The target is a PHD-type domain-containing protein from Macrosiphum euphorbiae: MKSIGEHMLRLRKKVLGLVPFEKLDVLTRHFEMLIWFVDKDVASIAVSGNGFISETAIENNPNNIHCAVLDSNLAIDDIKRYFDNDGWAALKQVVDIKRINPTWICKCCNEDSSNNSICCNRCLEWFHFKCVNVKTTLKKKIWFCRICKETYD

The starting design is a 70-residue minibinder: MASDEELRAEAIEIVAELIERPLGLDYLEGIRRKLRSLIEQAKKGGAADRIVEALERILESVEERERRAQ

Predicted starting complex, target first:
Amino acid sequence: MKSIGEHMLRLRKKVLGLVPFEKLDVLTRHFEMLIWFVDKDVASIAVSGNGFISETAIENNPNNIHCAVLDSNLAIDDIKRYFDNDGWAALKQVVDIKRINPTWICKCCNEDSSNNSICCNRCLEWFHFKCVNVKTTLKKKIWFCRICKETYD
Amino acid sequence: MASDEELRAEAIEIVAELIERPLGLDYLEGIRRKLRSLIEQAKKGGAADRIVEALERILESVEERERRAQ
């Protein structure tokens, strides 16, 4: 294992800027998807090639699952490789349950956001136009929320 | 030759660093060289396919970050 000094050296320069979720490098994209279902430590170990995620690690309450799973264009099968058979079955079950009774909640006000809302292209959370002061007539397809701008930009 | 255990430990450490981002191009170049060496050692040593595949995915991510930064 390398020293603490090498760890601190990587903090001197920023390389990765704010990009849409689909443009993230494969490691980051897989890690982000995994943390929708499991703790960060479990996700980190899995993407390192160390073990398989089991059924017991998986969030089983559909209300705690990220709404991004409702997007049919999201390739959730990309993370199948990180799970054992029972773990993958458990993930698909909670996703199926969420898709049967879908809910979008505005991250700003915690109210239903199935209408008049915009999706942040980085965190994939939904926000009412009114809550984030975005005009409904603008067909700008790439938008980032304030949290992501502050975190990654 | 690195053992499977040593390869796993190296992968965990590299992933932790990359997830904590951001990293500079000089640092990414160092990680890329280390990953290529680890992959070579893993293949010559007959490491488990899963370890080799994980190291190759991590290398792909580092290379993608380097391209984006240039």
């Amino acid at each position: 294992m390398k020293s603490i000094g090498e760890h601190m050296l990587r903090l001197r320069k920023k390389v990765l800027g704010l990009v849409p979720f689909e443009k993230l490098d494969v490691l980051t994209r897989h890690f982000e998807m995994l943390i929708w279902f499991v703790d960060k430590d479990v996700a980190s170990i899995a993407v390192s090639g160390n073990g398989f995620i089991s059924e017991t690690a998986i969030e089983n309450n559909p209300n705690n699952i990220h709404c991004a799973v409702l997007d049919s264009n999201l390739a959730i099968d990309d993370i199948k490789r990180y799970f054992d058979n029972d773990g993958w079955a458990a993930l698909k079950q909670v996703v199926d349950i969420k898709r049967i009774n879908p809910t979008w909640i505005c991250k700003c006000c915690n109210e239903d956001s199935s209408n008049n809302s915009i999706c942040c292209n980085r965190c994939l959370e939904w926000f009412h136009f009114k809550c984030v002061n975005v005009k409904t007539t603008l067909k700008k397809k790439i938008w980032f929320c304030r949290i992501c701008k502050e975190t990654y930009d | 030759m690195a053992s499977d255990e040593e390869l796993r430990a190296e992968a965990i450490e590299i992933v932790a660093e990359l997830i904590e981002r951001p990293l500079g191009l000089d640092y990414l170049e160092g990680i890329r060289r280390k990953l290529r060496s680890l992959i070579e050692q893993a293949k010559k040593g007959g490491a488990a396919d899963r370890i080799v595949e994980a190291l190759e995915r991590i290398l792909e991510s580092v290379e993608e970050r380097e391209r984006r930064a240039q």

The site on the target combines helical residues, including Val15, Leu16, Leu27, Phe31 and Ser48, with loop residues such as Asp25 and the stretch from Gly49 to Phe52. The binder meets it mainly through helices 1 and 3. All structures and outcomes here are computed, not measured. Each trial modifies the template, meaning the best design so far.

The first trial is Ala69Gln, in helix 3, where the alanine grazes the target's Val15. Judged against the template, it confers improved predicted binding. The glutamine rests against the target's Lys14, probably because its longer side chain spans a gap that alanine cannot. This variant becomes the template.

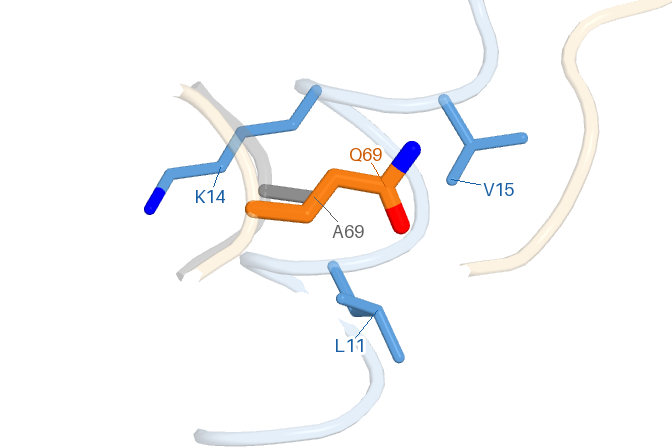
Ala69Gln near the target's Leu11, Lys14 and Val15, with the old side chain gray, the new one orange and target residues blue. Each close-up shows one of several predicted models, with close polar atoms joined by dashes; a bond that most other predictions lack is treated as absent in the text.

Arg50Ala changes a helix 3 arginine that hydrogen-bonds to the backbone of the target's Gly49 and Gly51 and lies against Phe52. If it is introduced, binding is predicted to weaken greatly. Alanine only brushes Gly49, and the binder's Arg8 and Arg57 lose hydrogen bonds too. A methyl group seems too short to engage this loop.

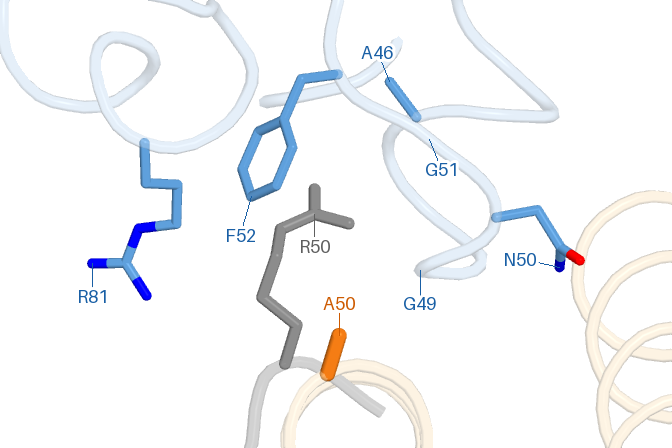
Arg50Ala beside the target's Gly49, Gly51 and Phe52.

Ala54Ser alters a helix 3 residue in light contact with the target's Val47, Ser48 and Gly49. It yields a much looser binder in the model. Serine stays near the last two, but both it and the binder's Val15 lose touch with Val47. The hydroxyl may be poorly accommodated here, though these small shifts hardly explain so large an effect.

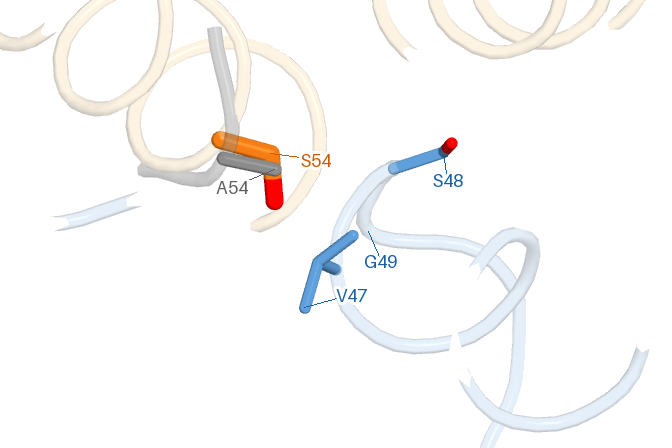
Ala54Ser beside the target's Val47, Ser48 and Gly49.

Ile51Ala shortens a helix 3 side chain that just reaches the target's Gly49. Compared with the template, it confers diminished predicted binding. Alanine makes no lasting contact, and the binder's Ala11 leaves the target's Ser48, although Ile19 gains contact with the target's Leu27. Isoleucine may help position the binder's helices.

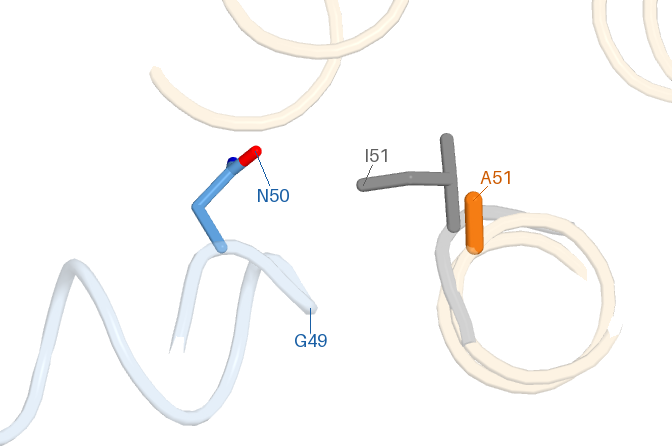
Ile51Ala near the target's Gly49 and Asn50.

Ile19Asp replaces the helix 1 residue that leans on the target's Phe31. With this substitution, binding is expected to weaken sharply. The binder docks differently, and the aspartate finds no stable partner. A carboxylate is costly to strip of water and probably suits this aromatic surface poorly.

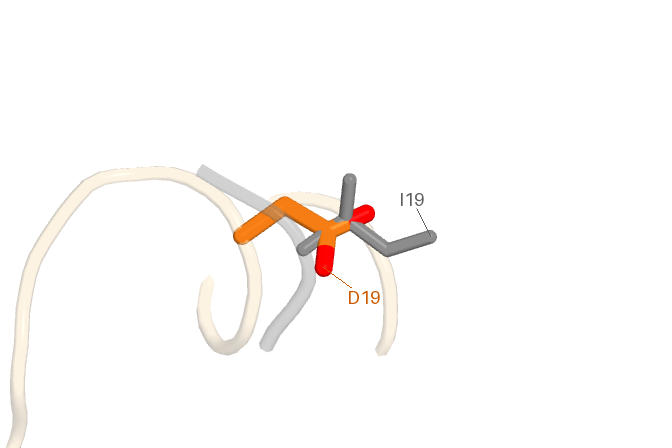
Ile19Asp, with the old binder laid onto the new pose and no target residue close enough to draw.

Ala11Glu changes a helix 1 alanine that sits against the target's Ser48. The result is a far looser predicted binder. The model cannot place it reliably, so its contacts are unknown, but a long, charged side chain plausibly has no room here.

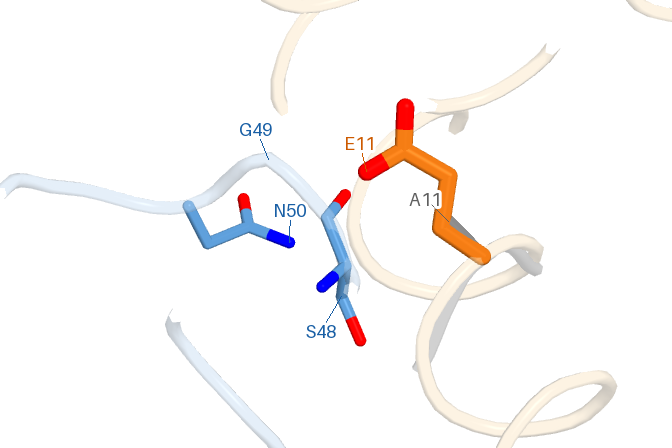
Ala11Glu laid onto the earlier pose, near the target's Ser48, Gly49 and Asn50.

Pro22Leu lies in the loop after helix 1, where proline touches the target's Val15 and Leu16. Against the template, it confers greatly diminished predicted binding. No dependable arrangement of the complex emerges. Leucine is also nonpolar, so proline's compact shape or its restraint of the backbone may be what matters.

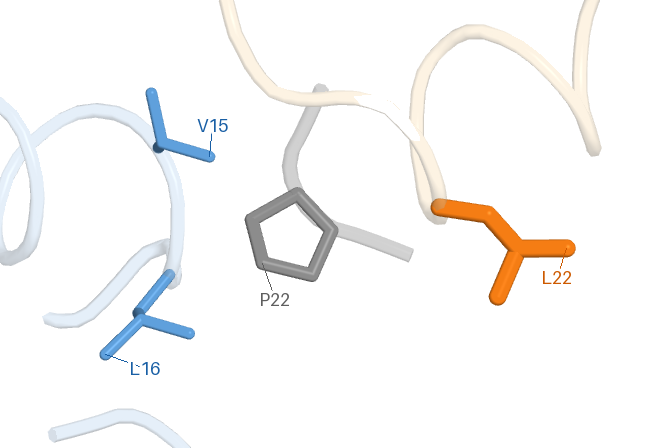
Pro22Leu laid onto the earlier pose, beside the target's Val15 and Leu16.

Ile12Gln replaces a helix 1 residue resting on the target's Asn50. If it is introduced, modelled binding weakens. Glutamine touches both Asn50 and Ser48, while the binder's Arg57 loses its hydrogen bond to the target's Tyr82. Added contact may not repay the cost of sheltering an amide from water.

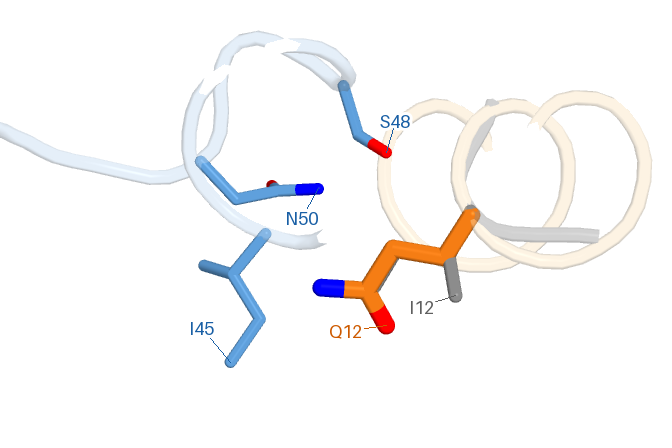
Ile12Gln near the target's Ile45, Ser48 and Asn50.

The next trial pairs Ala11Gly with Arg65Glu. Ala11 meets the target's Ser48, while Arg65, in helix 3, forms a salt bridge with the target's Asp25 and a hydrogen bond with Thr28. Together the substitutions yield a much looser predicted binder, whose placement is uncertain. Glycine could destabilize helix 1 and glutamate could repel Asp25, but their effects cannot be separated.

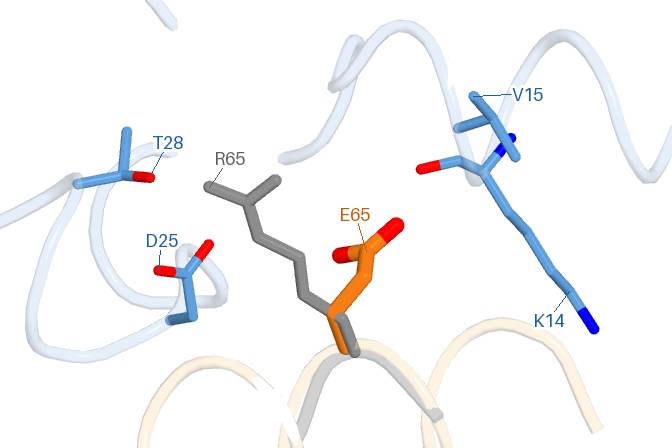
Arg65Glu laid onto the earlier pose, near the target's Asp25 and Thr28.

Ala11His again varies the residue facing the target's Ser48. Relative to the template, it confers much poorer predicted binding, and the model settles on no trustworthy complex. Histidine and glutamate differ in chemistry but both exceed alanine in size, which points to crowding.

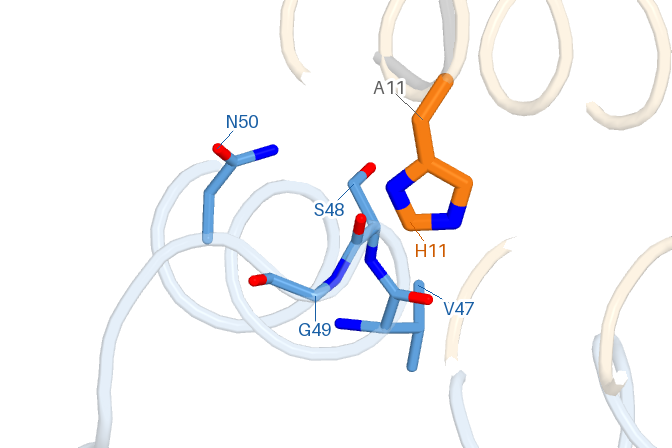
Ala11His laid onto the earlier pose, near the target's Val47, Ser48 and Asn50.

Arg50Gln comes with Val52Lys, both in helix 3. Arg50 hydrogen-bonds to the target's Gly49 and Gly51, whereas Val52 has no regular target contact. If both are introduced, binding is predicted to improve. Gln50 lies against the target's Gly49 and Phe52 without those bonds, Lys52 stays clear of the target, and the binder's Arg8 loses a hydrogen bond to Asn50. Given the alanine result, position 50 may need reach more than charge, though neither substitution can be credited alone. This variant becomes the template.

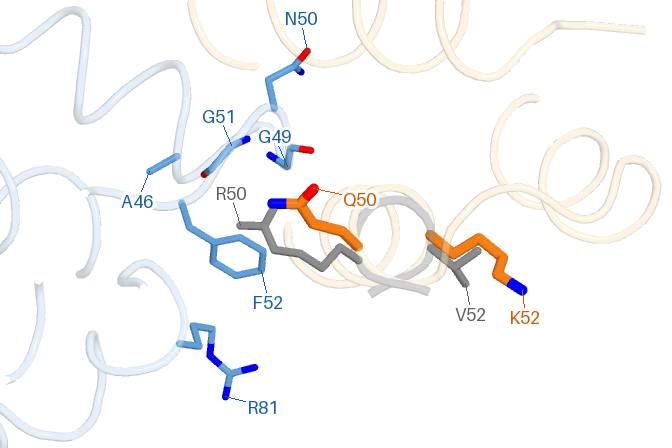
Arg50Gln and Val52Lys, with the target's Gly49, Gly51 and Phe52.

Leu23Pro changes a loop residue that skims the target's Lys13. Applied to the template, it yields a tighter predicted binder and is carried forward. Proline itself only grazes the target's Val15, but the binder's Gln50 and Gln69 gain hydrogen bonds to the backbone of the target's Gly51 and Val15, respectively. A stiffer loop may seat the binder better, despite bringing its Arg21 near the target's like-charged Arg12.

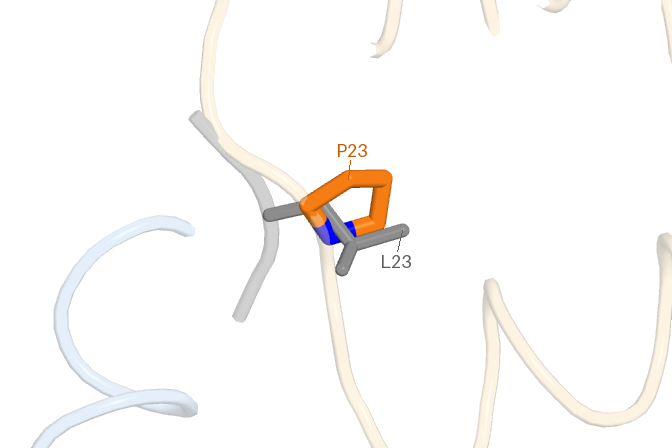
Leu23Pro, with no target residue close enough to draw.

Arg8Ala alters a helix 1 residue that hydrogen-bonds to the target's Gly49 backbone and lies along Asn50. Judged against the template, it confers greatly reduced predicted binding. At this position only a backbone hydrogen bond with Asn50 survives, and the binder's Pro22 and Gln69 also lose contacts. The arginine side chain appears to steady the wider interface.

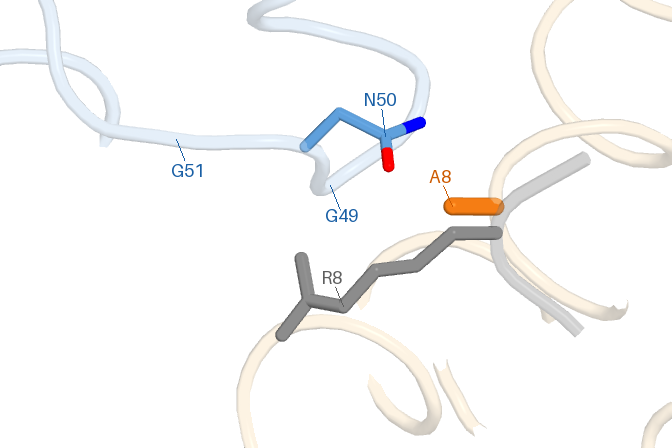
Arg8Ala beside the target's Gly49, Asn50 and Gly51.

Arg8Lys and Arg65Lys are tried together. Arg8 engages the target's Gly49 and Asn50, and Arg65 its Leu16, Asp25 and Thr28. With both introduced, binding is expected to weaken greatly. Lys8 loses the Gly49 bond, and Lys65 keeps its salt bridge and hydrogen bond but loses close packing against Leu16 and Asp25. The binder's Leu18 and Ile19 also leave the target's Leu27. Charge alone seems insufficient, and arginine's broad, flat tip may matter at either position or both.

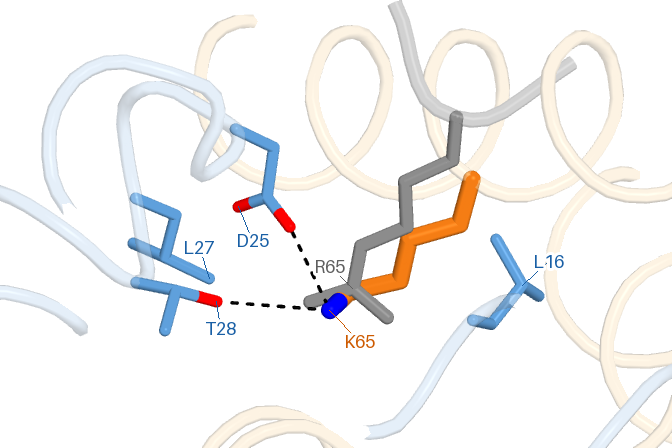
Arg65Lys among the target's Leu16, Asp25, Leu27 and Thr28.

Glu64Arg reverses a helix 3 charge that sits against the target's acidic Asp25 and hydrogen-bonds to the Val26 backbone. It yields a binder predicted to be about equivalent to the template, which is retained. Arginine bonds to the target's Lys23 backbone instead, and the binder's Glu60 loses contact with Val26. Relief of repulsion may be offset by such losses.

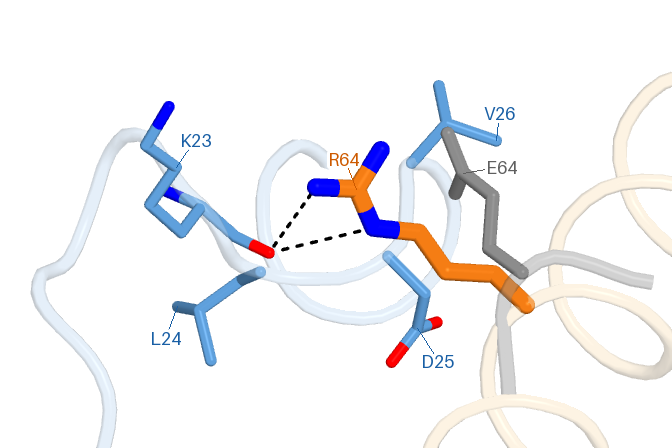
Glu64Arg beside the target's Lys23, Asp25 and Val26.

Arg68Ala trims a helix 3 residue that hydrogen-bonds to the target's Lys23 backbone. Against the template, it confers diminished predicted binding. Alanine has no persistent contact, and the binder's Ser61 and Gln69 each lose a bond to the target's backbone, suggesting that arginine holds this end of the helix in place.

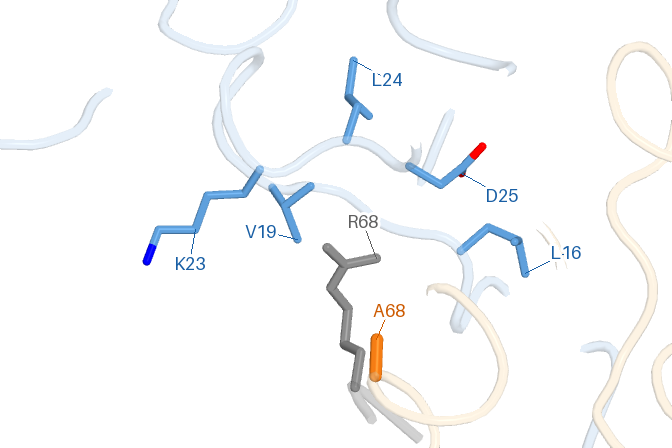
Arg68Ala near the target's Val19, Lys23 and Asp25.

The best design carries Leu23Pro, Arg50Gln, Val52Lys and Ala69Gln, and its predicted binding is far better than the starting design's, with a confidently modelled interface: MASDEELRAEAIEIVAELIERPPGLDYLEGIRRKLRSLIEQAKKGGAADQIKEALERILESVEERERRQQ

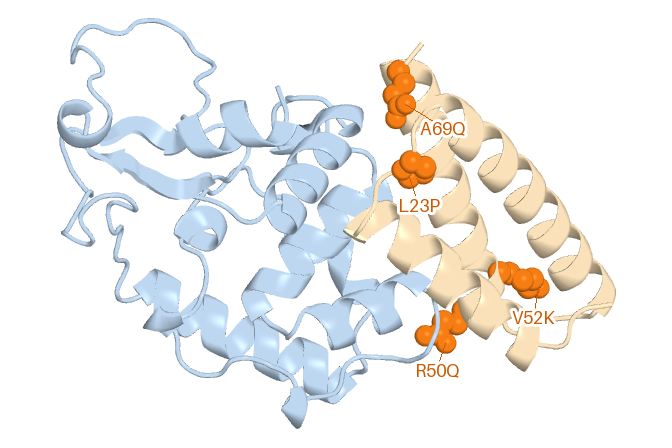
The final complex, with the target pale blue, the binder pale orange and side chains that differ from the start as orange spheres.

For this target, the predictions favor a binder that fits closely around the target's Val47 to Phe52. On the binder, that means arginine at 8, small alanines at 11 and 54, isoleucines at 12 and 51, and a long polar side chain at 50, best as glutamine accompanied by Lys52. They also favor nonpolar Ile19 against the target's Leu27 and Phe31, and prolines at loop positions 22 and 23.

Toward the end of helix 3, the favored design keeps Ser61 and Arg65 bonded to the target's Asp25, with Arg68 and Gln69 reaching the target's backbone. Position 64 accepts either glutamate or arginine. The predictions argue against bulk at 11, a hydroxyl at 54, polar replacements at 12 or 19, leucine at 22, trimming 8, 50, 51 or 68 to alanine, and exchanging Arg8 and Arg65 together for lysine.